# Designing a nanobody against a bacterial plasmid stabilization protein

The target is a bacterial plasmid stabilization protein. Its site is a largely helical face, bordered by a strand and a loop, where nonpolar side chains lie next to polar and acidic ones.

Target sequence: MTYQLQFTDIALANLKKYPVKDQSLILGKTEQLADQPLQKSNVKRLVDFDVSYRLRAGNYRIFFERDDTLKIIDIIDILPRDRAYQRNR

The binder is a 119-residue nanobody. Starting sequence: QVQLQESGGGLVQSGGSLRLSCAASRNISSLSAVGWYRQAPGNQRELVASIWSFGVELYVDSVKGRFTISRDIAENTVYLQMNSLNPEDTAVYYCKGERYYGDGVDEYWGKGTQVTVSS

Here is the predicted structure of the unmutated complex.
């Protein structure tokens, strides 16, 4: 069952800074995630982070929450690989 | 299995406007993204703008502020409003539909429509 995607303002602002080719790659990966969120192999459950999940998209990391009751994928932030693991609250 | 048909191309003076249409043979809301690409003679086909099912729009820098992509689900059509056209916008414009699923993507292309901008 396809989940509904939504993006935080921070995630959209960061997305818009990246080259358009990378924006297309990232958005394609989020669509694939929403199509099969429980079976996606690029997803890692994060421990001791302020965000529960991370999806790999090329040189980027997509941080998201998943609500299986409402069928929502909430894209929290999108960061380059080399800065992604400095994201803590 | 999805057929796309472009229309609205033609000859226009520099500074003018055109609106391109991309009509889909099937429900456009089932596509993850619909985009416009263009190819000038001697060049590779390149992205111009795309619109995604959740409403995000992408534009290449050369068209930002001048072109607007939009989607009308009821008419099963995606539009590209092109304003402030200049001769460098002259190209064949193609509509591309994408459906993302699992770890794959299906791509659908229209046949193209010519846009010519005279100086």
């Amino acid at each position: 069952m396809t989940y509904q995607l939504q993006f935080t303002d921070i995630a959209l602002a960061n997305l818009k800074k990246y080259p358009v080719k990378d924006q297309s790659l990232i958005l394609g990966k989020t669509e694939q995630l929403a199509d099969q969120p429980l079976q996606k192999s690029n997803v890692k459950r994060l421990v001791d982070f302020d965000v529960s999940y991370r999806l790999r998209a090329g040189n980027y990391r997509i941080f998201f929450e998943r609500d299986d009751t409402l069928k929502i994928i909430d894209i929290i932030d999108i960061l380059p690989r080399d800065r992604a693991y400095q994201r803590n609250r | 299995q999805v057929q796309l048909q472009e229309s609205g191309g033609g000859l226009v003076q520099s500074g003018g406007s055109l609106r391109l249409s991309c009509a889909a043979s099937r429900n456009i809301s089932s596509l993850s993204a619909v985009g416009w690409y263009r190819q000038a003679p001697g060049n590779q086909r390149e992205l111009v703008a795309s619109i995604w099912s959740f409403g995000v729009e992408l534009y290449v820098d050369s068209v930002k502020g001048r072109f607007t992509i939009s989607r009308d689900i009821a008419e099963n059509t995606v539009y590209l409003q092109m304003n402030s056209l200049n001769p460098e916008d002259t190209a064949v414009y193609y509509c591309k539909g994408e459906r993302y699923y699992g770890d794959g993507v299906d791509e659908y292309w229209g046949k193209g429509t010519q846009v010519t901008v005279s100086s």

Residues are numbered sequentially along each chain, without an antibody numbering scheme. All structures and binding outcomes here are computational estimates, and none has been measured.

At the start, the binder's CDR2 loop covers the area around target L27, CDR1 touches target E31, and CDR3 reaches target Q32 and D35. Each mutant is built from, and compared with, the best design so far, called the working design.

## Mutant 1

What happens when the binder takes S32Y in CDR1, W52T in CDR2 and Y100S in CDR3?

Result: The combination is expected to hurt binding badly and is dropped. All three original side chains touch target E31, while binder W52 also covers target L27 and G28. The mutant has no reliable predicted placement, so the damage cannot be assigned to one mutation.

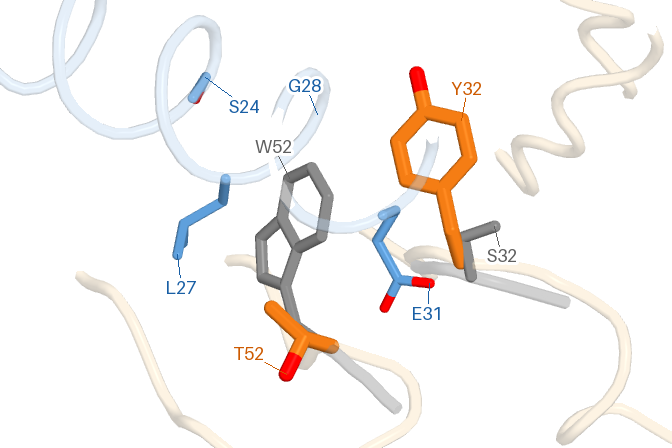
W52T and S32Y overlaid on the earlier pose near target S24, L27, G28 and E31, with old side chains gray, new ones orange and target residues blue. The close-ups each come from a single predicted structure, whose polar contacts are dashed; the text counts only contacts that most of the models share.

## Mutant 2

How does the binder fare with Y100R alone?

Result: This is expected to hurt, and Y100 stays. The tyrosine rests against target G28, E31 and Q32, whereas arginine keeps only G28. Binder W52 and S53 also lose hold of target E31, although binder S32 gains a hydrogen bond to it. The long, charged side chain may disturb the arrangement around that glutamate.

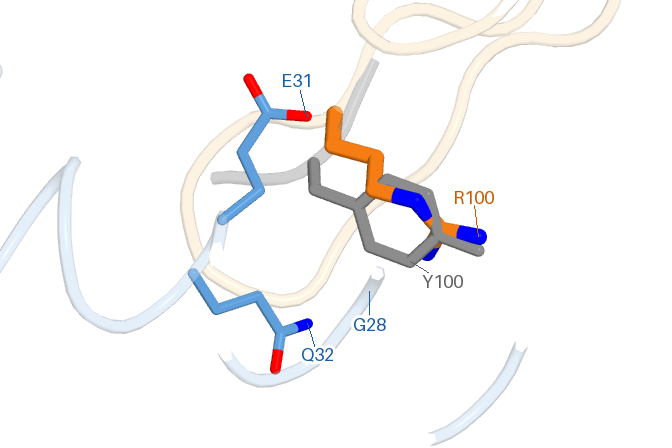
Y100R beside target G28, E31 and Q32.

## Mutant 3

What follows from combining S32R, W52Q and Y100N?

Result: The set is expected to hurt severely and is discarded. Polar side chains replace both binder rings beside target G28 and E31, and a long arginine replaces a small serine. Lost packing is a plausible cause, but no dependable pose emerges to show it.

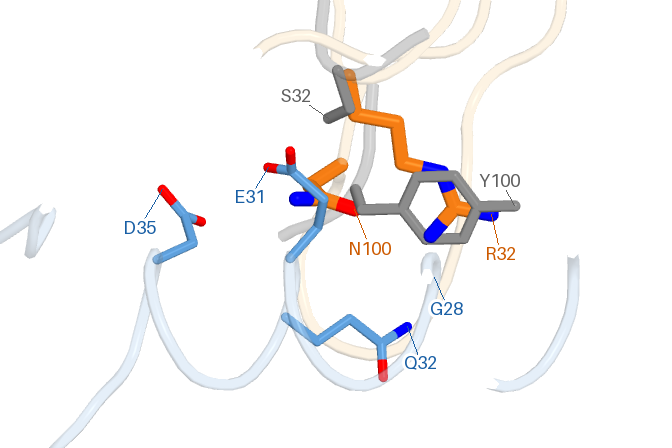
Y100N and S32R with target G28, E31, Q32 and D35.

## Mutant 4

What does G102V do in CDR3?

Result: It is expected to help and joins the working design. The glycine offers only a backbone hydrogen bond to target D35. Valine keeps that bond and adds contact with target Q36, Q39 and K40, while binder Y101 gains a backbone hydrogen bond to target Q32. A compact side chain probably uses surface that glycine leaves uncovered, and may also steady the loop.

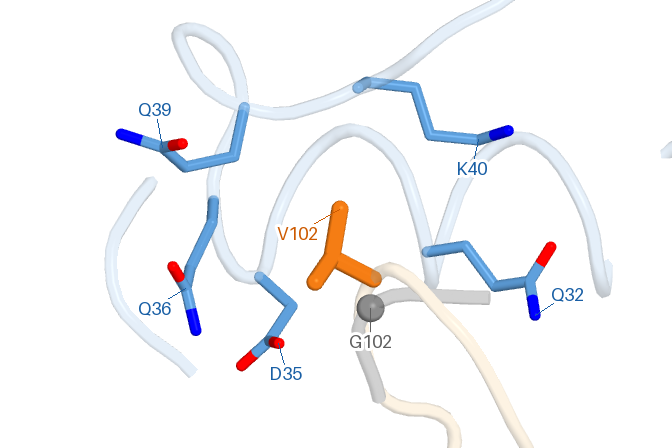
G102V among target Q32, D35, Q36, Q39 and K40.

## Mutant 5

How does exchanging one aromatic residue for another, W52F, affect the binder?

Result: The exchange is expected to hurt a great deal, so W52 remains. Tryptophan spans target L27, G28 and E31, but phenylalanine misses G28. Glycine leaves a shallow hollow on a helix, which the broader tryptophan ring probably covers better.

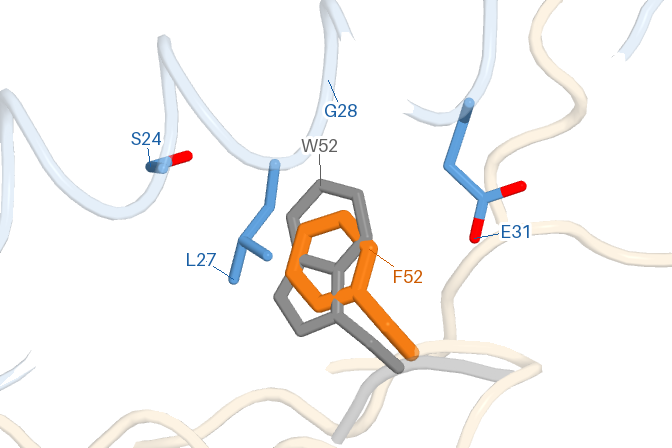
W52F facing target S24, L27, G28 and E31.

## Mutant 6

What is the effect of S32K, W52A and Y100W together?

Result: They are expected to hurt heavily and are not kept. Alanine removes the binder's ring over target L27 and G28, while the other mutations add bulk near target E31. No credible complex is predicted. The loss of W52 is a likely contributor, though it is not isolated here.

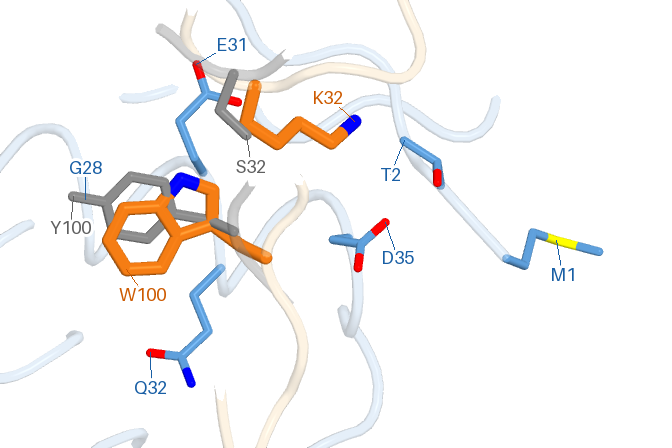
Y100W and S32K with target M1, T2, G28, E31, Q32 and D35.

## Mutant 7

How do F54M and V56I change the outlook for CDR2?

Result: The pair is expected to help, and both are carried forward. Methionine keeps the phenylalanine's contacts with target L5, F7 and L27 but leaves E31. Isoleucine reaches target F7 and L12 as well as the L27 that valine touches. Binder W52 adds target S24, and binder V102 loses target Q39. A flexible methionine and a longer branched residue plausibly fit this hydrophobic patch better, though their shares are unknown.

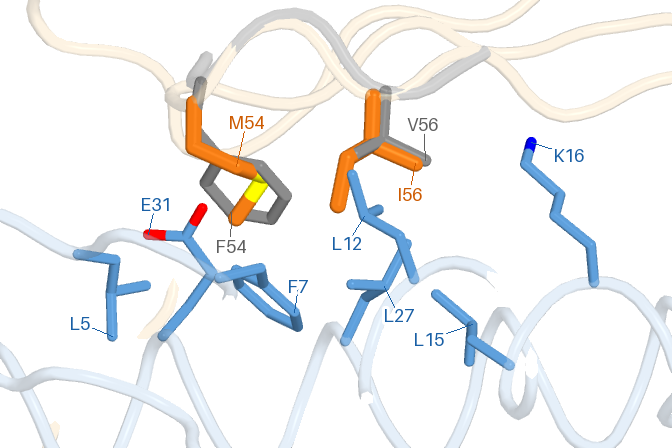
F54M and V56I against target L5, F7, L12, L15, K16, L27 and E31.

## Mutant 8

What comes of S53N in CDR2?

Result: Predicted binding is essentially unchanged, and S53 stays. The serine donates a hydrogen bond to target E31, which asparagine only grazes. Meanwhile binder M54 trades target L5 for E31. The exposed hydrogen bond may be worth little, since water can supply a similar one.

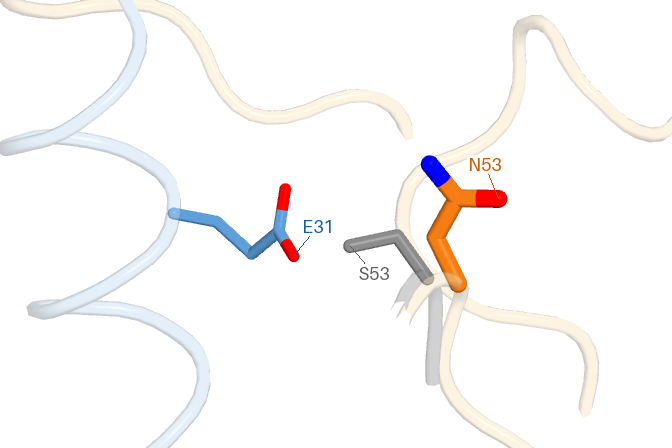
S53N next to target E31.

## Mutant 9

What does the bulkier residue in E57W do?

Result: It is expected neither to help nor to hurt, and is not adopted. Both glutamate and tryptophan hydrogen-bond to target K16 through their backbone, which probably explains why the side chain matters so little. Added contacts from binder M54 to target E31 and binder V102 to target Q39 bring no evident benefit.

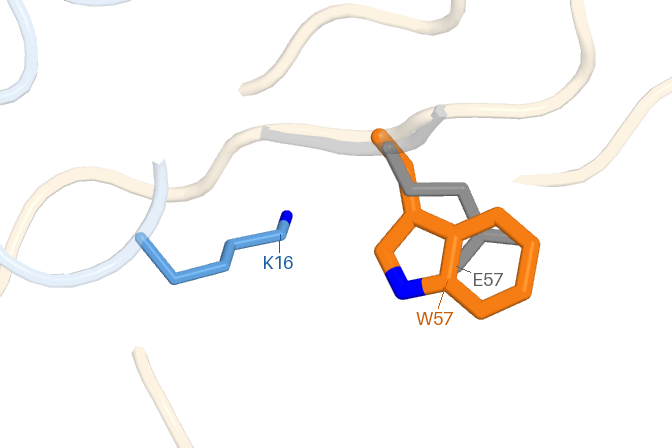
E57W next to target K16.

## Mutant 10

How does CDR3 respond to Y101D with G104F?

Result: These mutations are expected to hurt and are set aside. Binder D101 retains the backbone hydrogen bond to target Q32 but puts a negative charge near target D35. Binder F104 loses the glycine's backbone bond to target Q32. Charge repulsion is a reasonable explanation, although the phenylalanine's part cannot be separated.

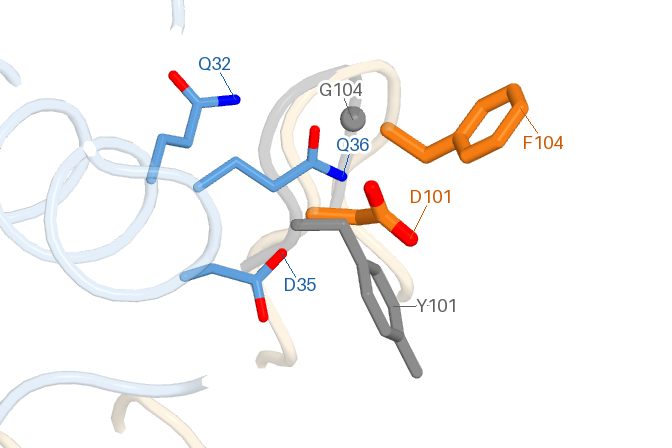
Y101D and G104F near target Q32, D35 and Q36.

## Mutant 11

What about Y101W, V102A and G104R in the same loop?

Result: No appreciable change in binding is expected, so the working design stands. Binder W101 keeps the backbone bond to target Q32, and binder A102 keeps the one to target D35 while touching D35 and Q36. Binder R104 gives up the glycine's bond to target Q32. That bond therefore looks dispensable here, which strengthens the case for charge repulsion in mutant 10.

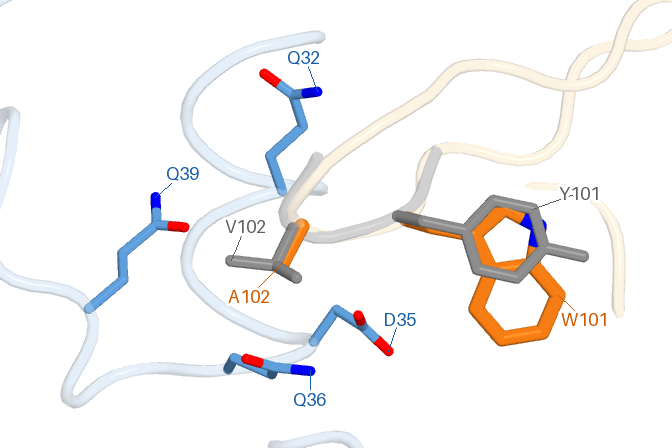
V102A and Y101W near target Q32, D35, Q36 and Q39.

## Mutant 12

What happens with two tyrosines in CDR2, W52Y and M54Y?

Result: The pair is expected to hurt and is left behind. Of the tryptophan's partners, target S24, L27, G28 and E31, binder Y52 retains only L27. Binder Y54 lies along target L5, Q6 and F7, abandoning L27, which binder L58 also loses. Thinner coverage of the helix probably accounts for the decline.

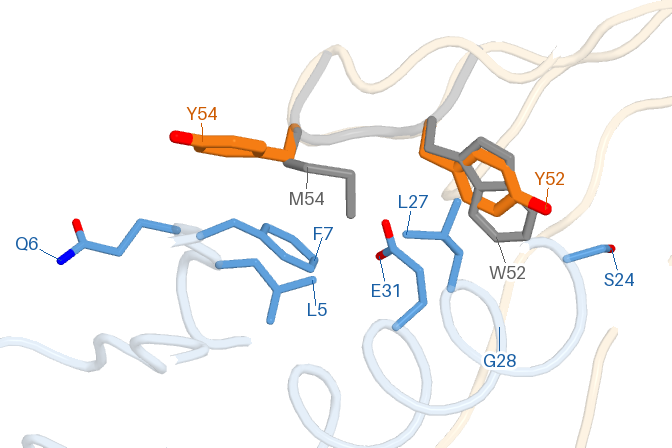
M54Y and W52Y with target L5, Q6, F7, S24, L27, G28 and E31.

## Mutant 13

What does W52T do on its own?

Result: It is expected to hurt drastically, and the tryptophan is retained. Threonine is far too small to span the target helix from S24 to E31, and the binder no longer finds a trustworthy pose. This mutation alone could have been enough to undo mutant 1.

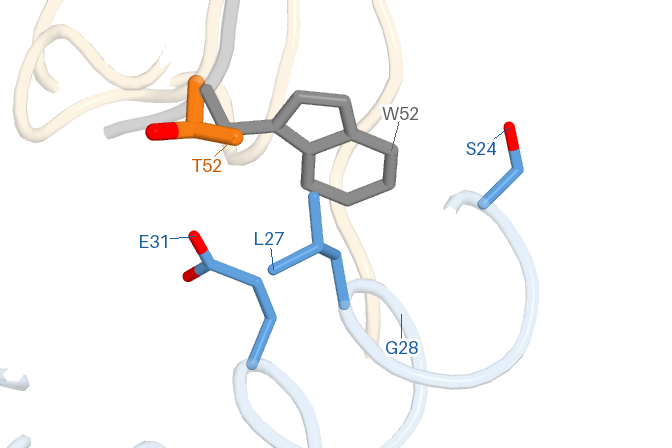
W52T overlaid on the earlier pose, by target S24, L27, G28 and E31.

## Mutant 14

Does removing a hydroxyl group with Y100F matter?

Result: The expected effect is neutral, and Y100 stays. Phenylalanine meets target G28, E31 and Q32 just as tyrosine does, suggesting that the hydroxyl contributes little.

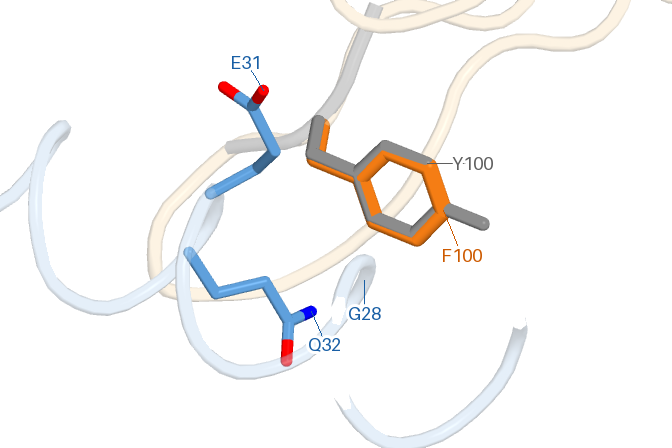
Y100F beside target G28, E31 and Q32.

## Mutant 15

How does the binder take Y100P, Y101V and D103G?

Result: Predicted binding stays about level, and none is adopted. Binder P100 touches target E31, Q32 and D35, leaving G28. Binder V101 and G103 make no lasting contact, and the backbone bonds from binder positions 101 and 102 to target Q32 and D35 disappear. Binder S53 gains a backbone bond to target E31. The contacts do not readily explain why these losses cost so little.

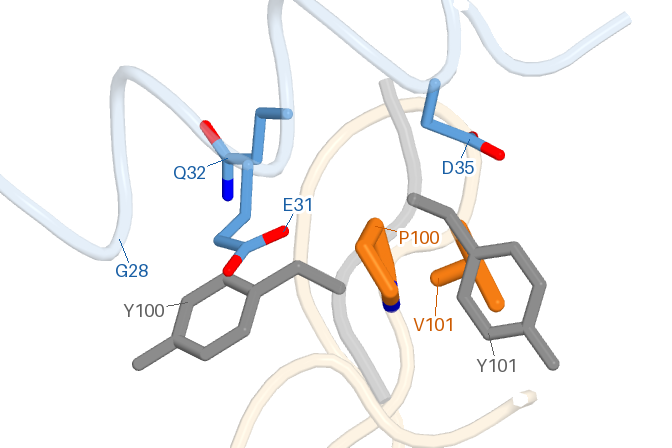
Y100P and Y101V with target G28, E31, Q32 and D35.

## Mutant 16

What results from V34T in CDR1, L58V in CDR2 and Y100N in CDR3?

Result: Together they are expected to help, and all enter the working design. Binder position 34 stays clear of the target. Binder V58 keeps target Q23 but loses S24 and L27, and binder N100 keeps target E31 and Q32 but loses G28. Elsewhere, binder S53 adds a backbone hydrogen bond to target E31, and binder Y101 settles against target D35. Smaller side chains may let the loops seat better, but no single mutation can be credited.

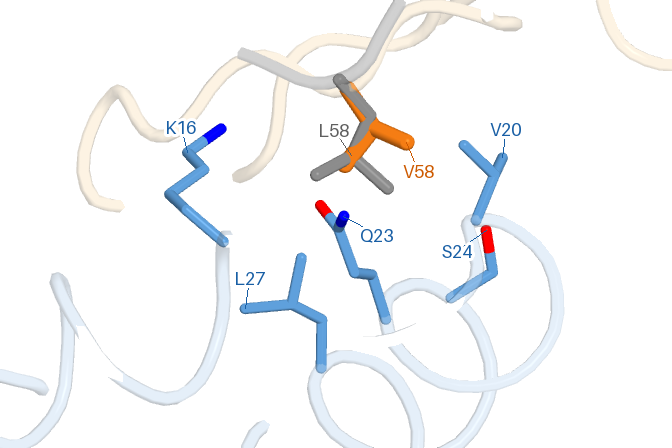
L58V near target K16, V20, Q23, S24 and L27.

## Mutant 17

What does the positive charge of S53R bring?

Result: Binding is expected to remain much the same, so S53 is kept. In place of the serine's hydrogen bonds to target E31, arginine forms a salt bridge with it and a hydrogen bond to the backbone of target Y3. However, binder W52 loses target S24 and binder N100 loses target Q32. These losses, and the cost of ordering a flexible arginine, may cancel the gains.

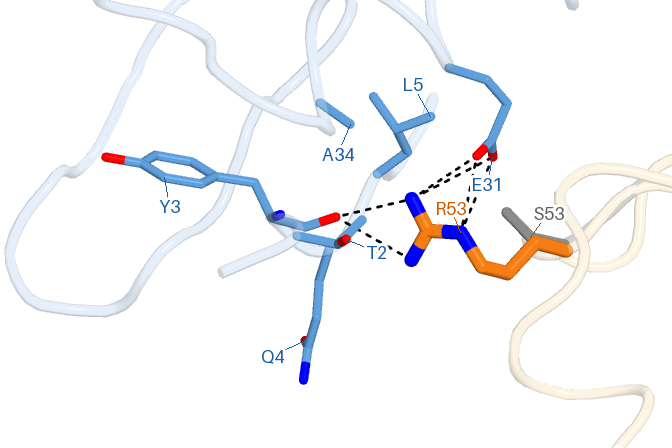
S53R among target T2, Y3, Q4, L5, E31 and A34.

## Mutant 18

How do W52M and V58Q perform together?

Result: They are expected to hurt sharply and are rejected. Methionine replaces the flat ring lying across the target helix, and glutamine replaces the valine beside target Q23. No convincing pose is found. Earlier substitutions at binder position 52 make W52M the likelier cause.

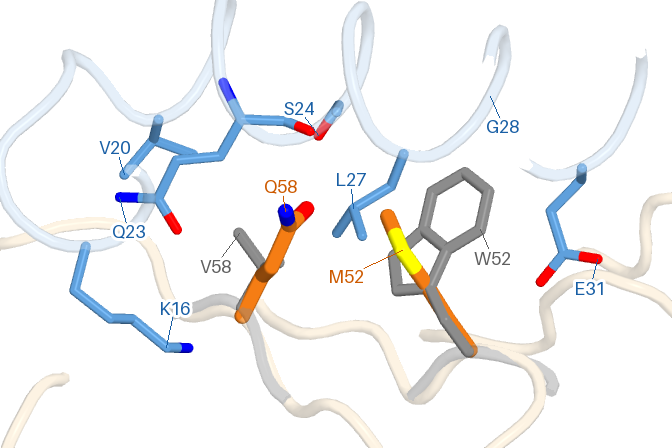
W52M and V58Q overlaid on the earlier pose, with target K16, V20, Q23, S24, L27, G28 and E31.

## The final design

The best design is mutant 16, carrying V34T, F54M, V56I, L58V, Y100N and G102V. It has a confidently modelled interface and is predicted to bind far better than the starting nanobody.

Final sequence: QVQLQESGGGLVQSGGSLRLSCAASRNISSLSATGWYRQAPGNQRELVASIWSMGIEVYVDSVKGRFTISRDIAENTVYLQMNSLNPEDTAVYYCKGERNYVDGVDEYWGKGTQVTVSS

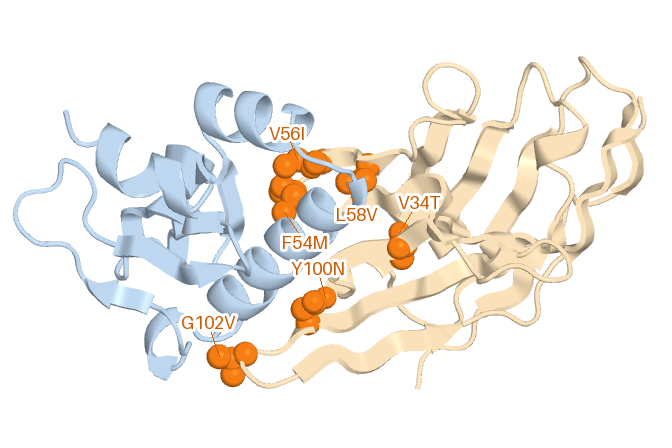
The final complex, with the target pale blue, the binder pale orange and side chains that differ from the start as orange spheres.

## What this target wants

The predictions favor, above all, tryptophan at binder position 52, lying across target S24, L27, G28 and E31. Every mutant that replaces it fares worse, even with another aromatic residue. Beside it, they favor the nonpolar pair M54 and I56, which together cover target L5, F7, L12, L15 and L27.

In CDR3, they favor valine over glycine at binder position 102, next to target D35 and Q36, with alanine tolerated in one combination. Binder position 100 needs no ring, and asparagine there does well in company with T34 and V58. Binder positions 53 and 57 are permissive, and neither a salt bridge at the first nor bulk at the second improves predicted binding.

The changes to avoid are losing binder W52, placing arginine at binder position 100 and, more tentatively, putting an acidic residue at binder position 101 near target D35.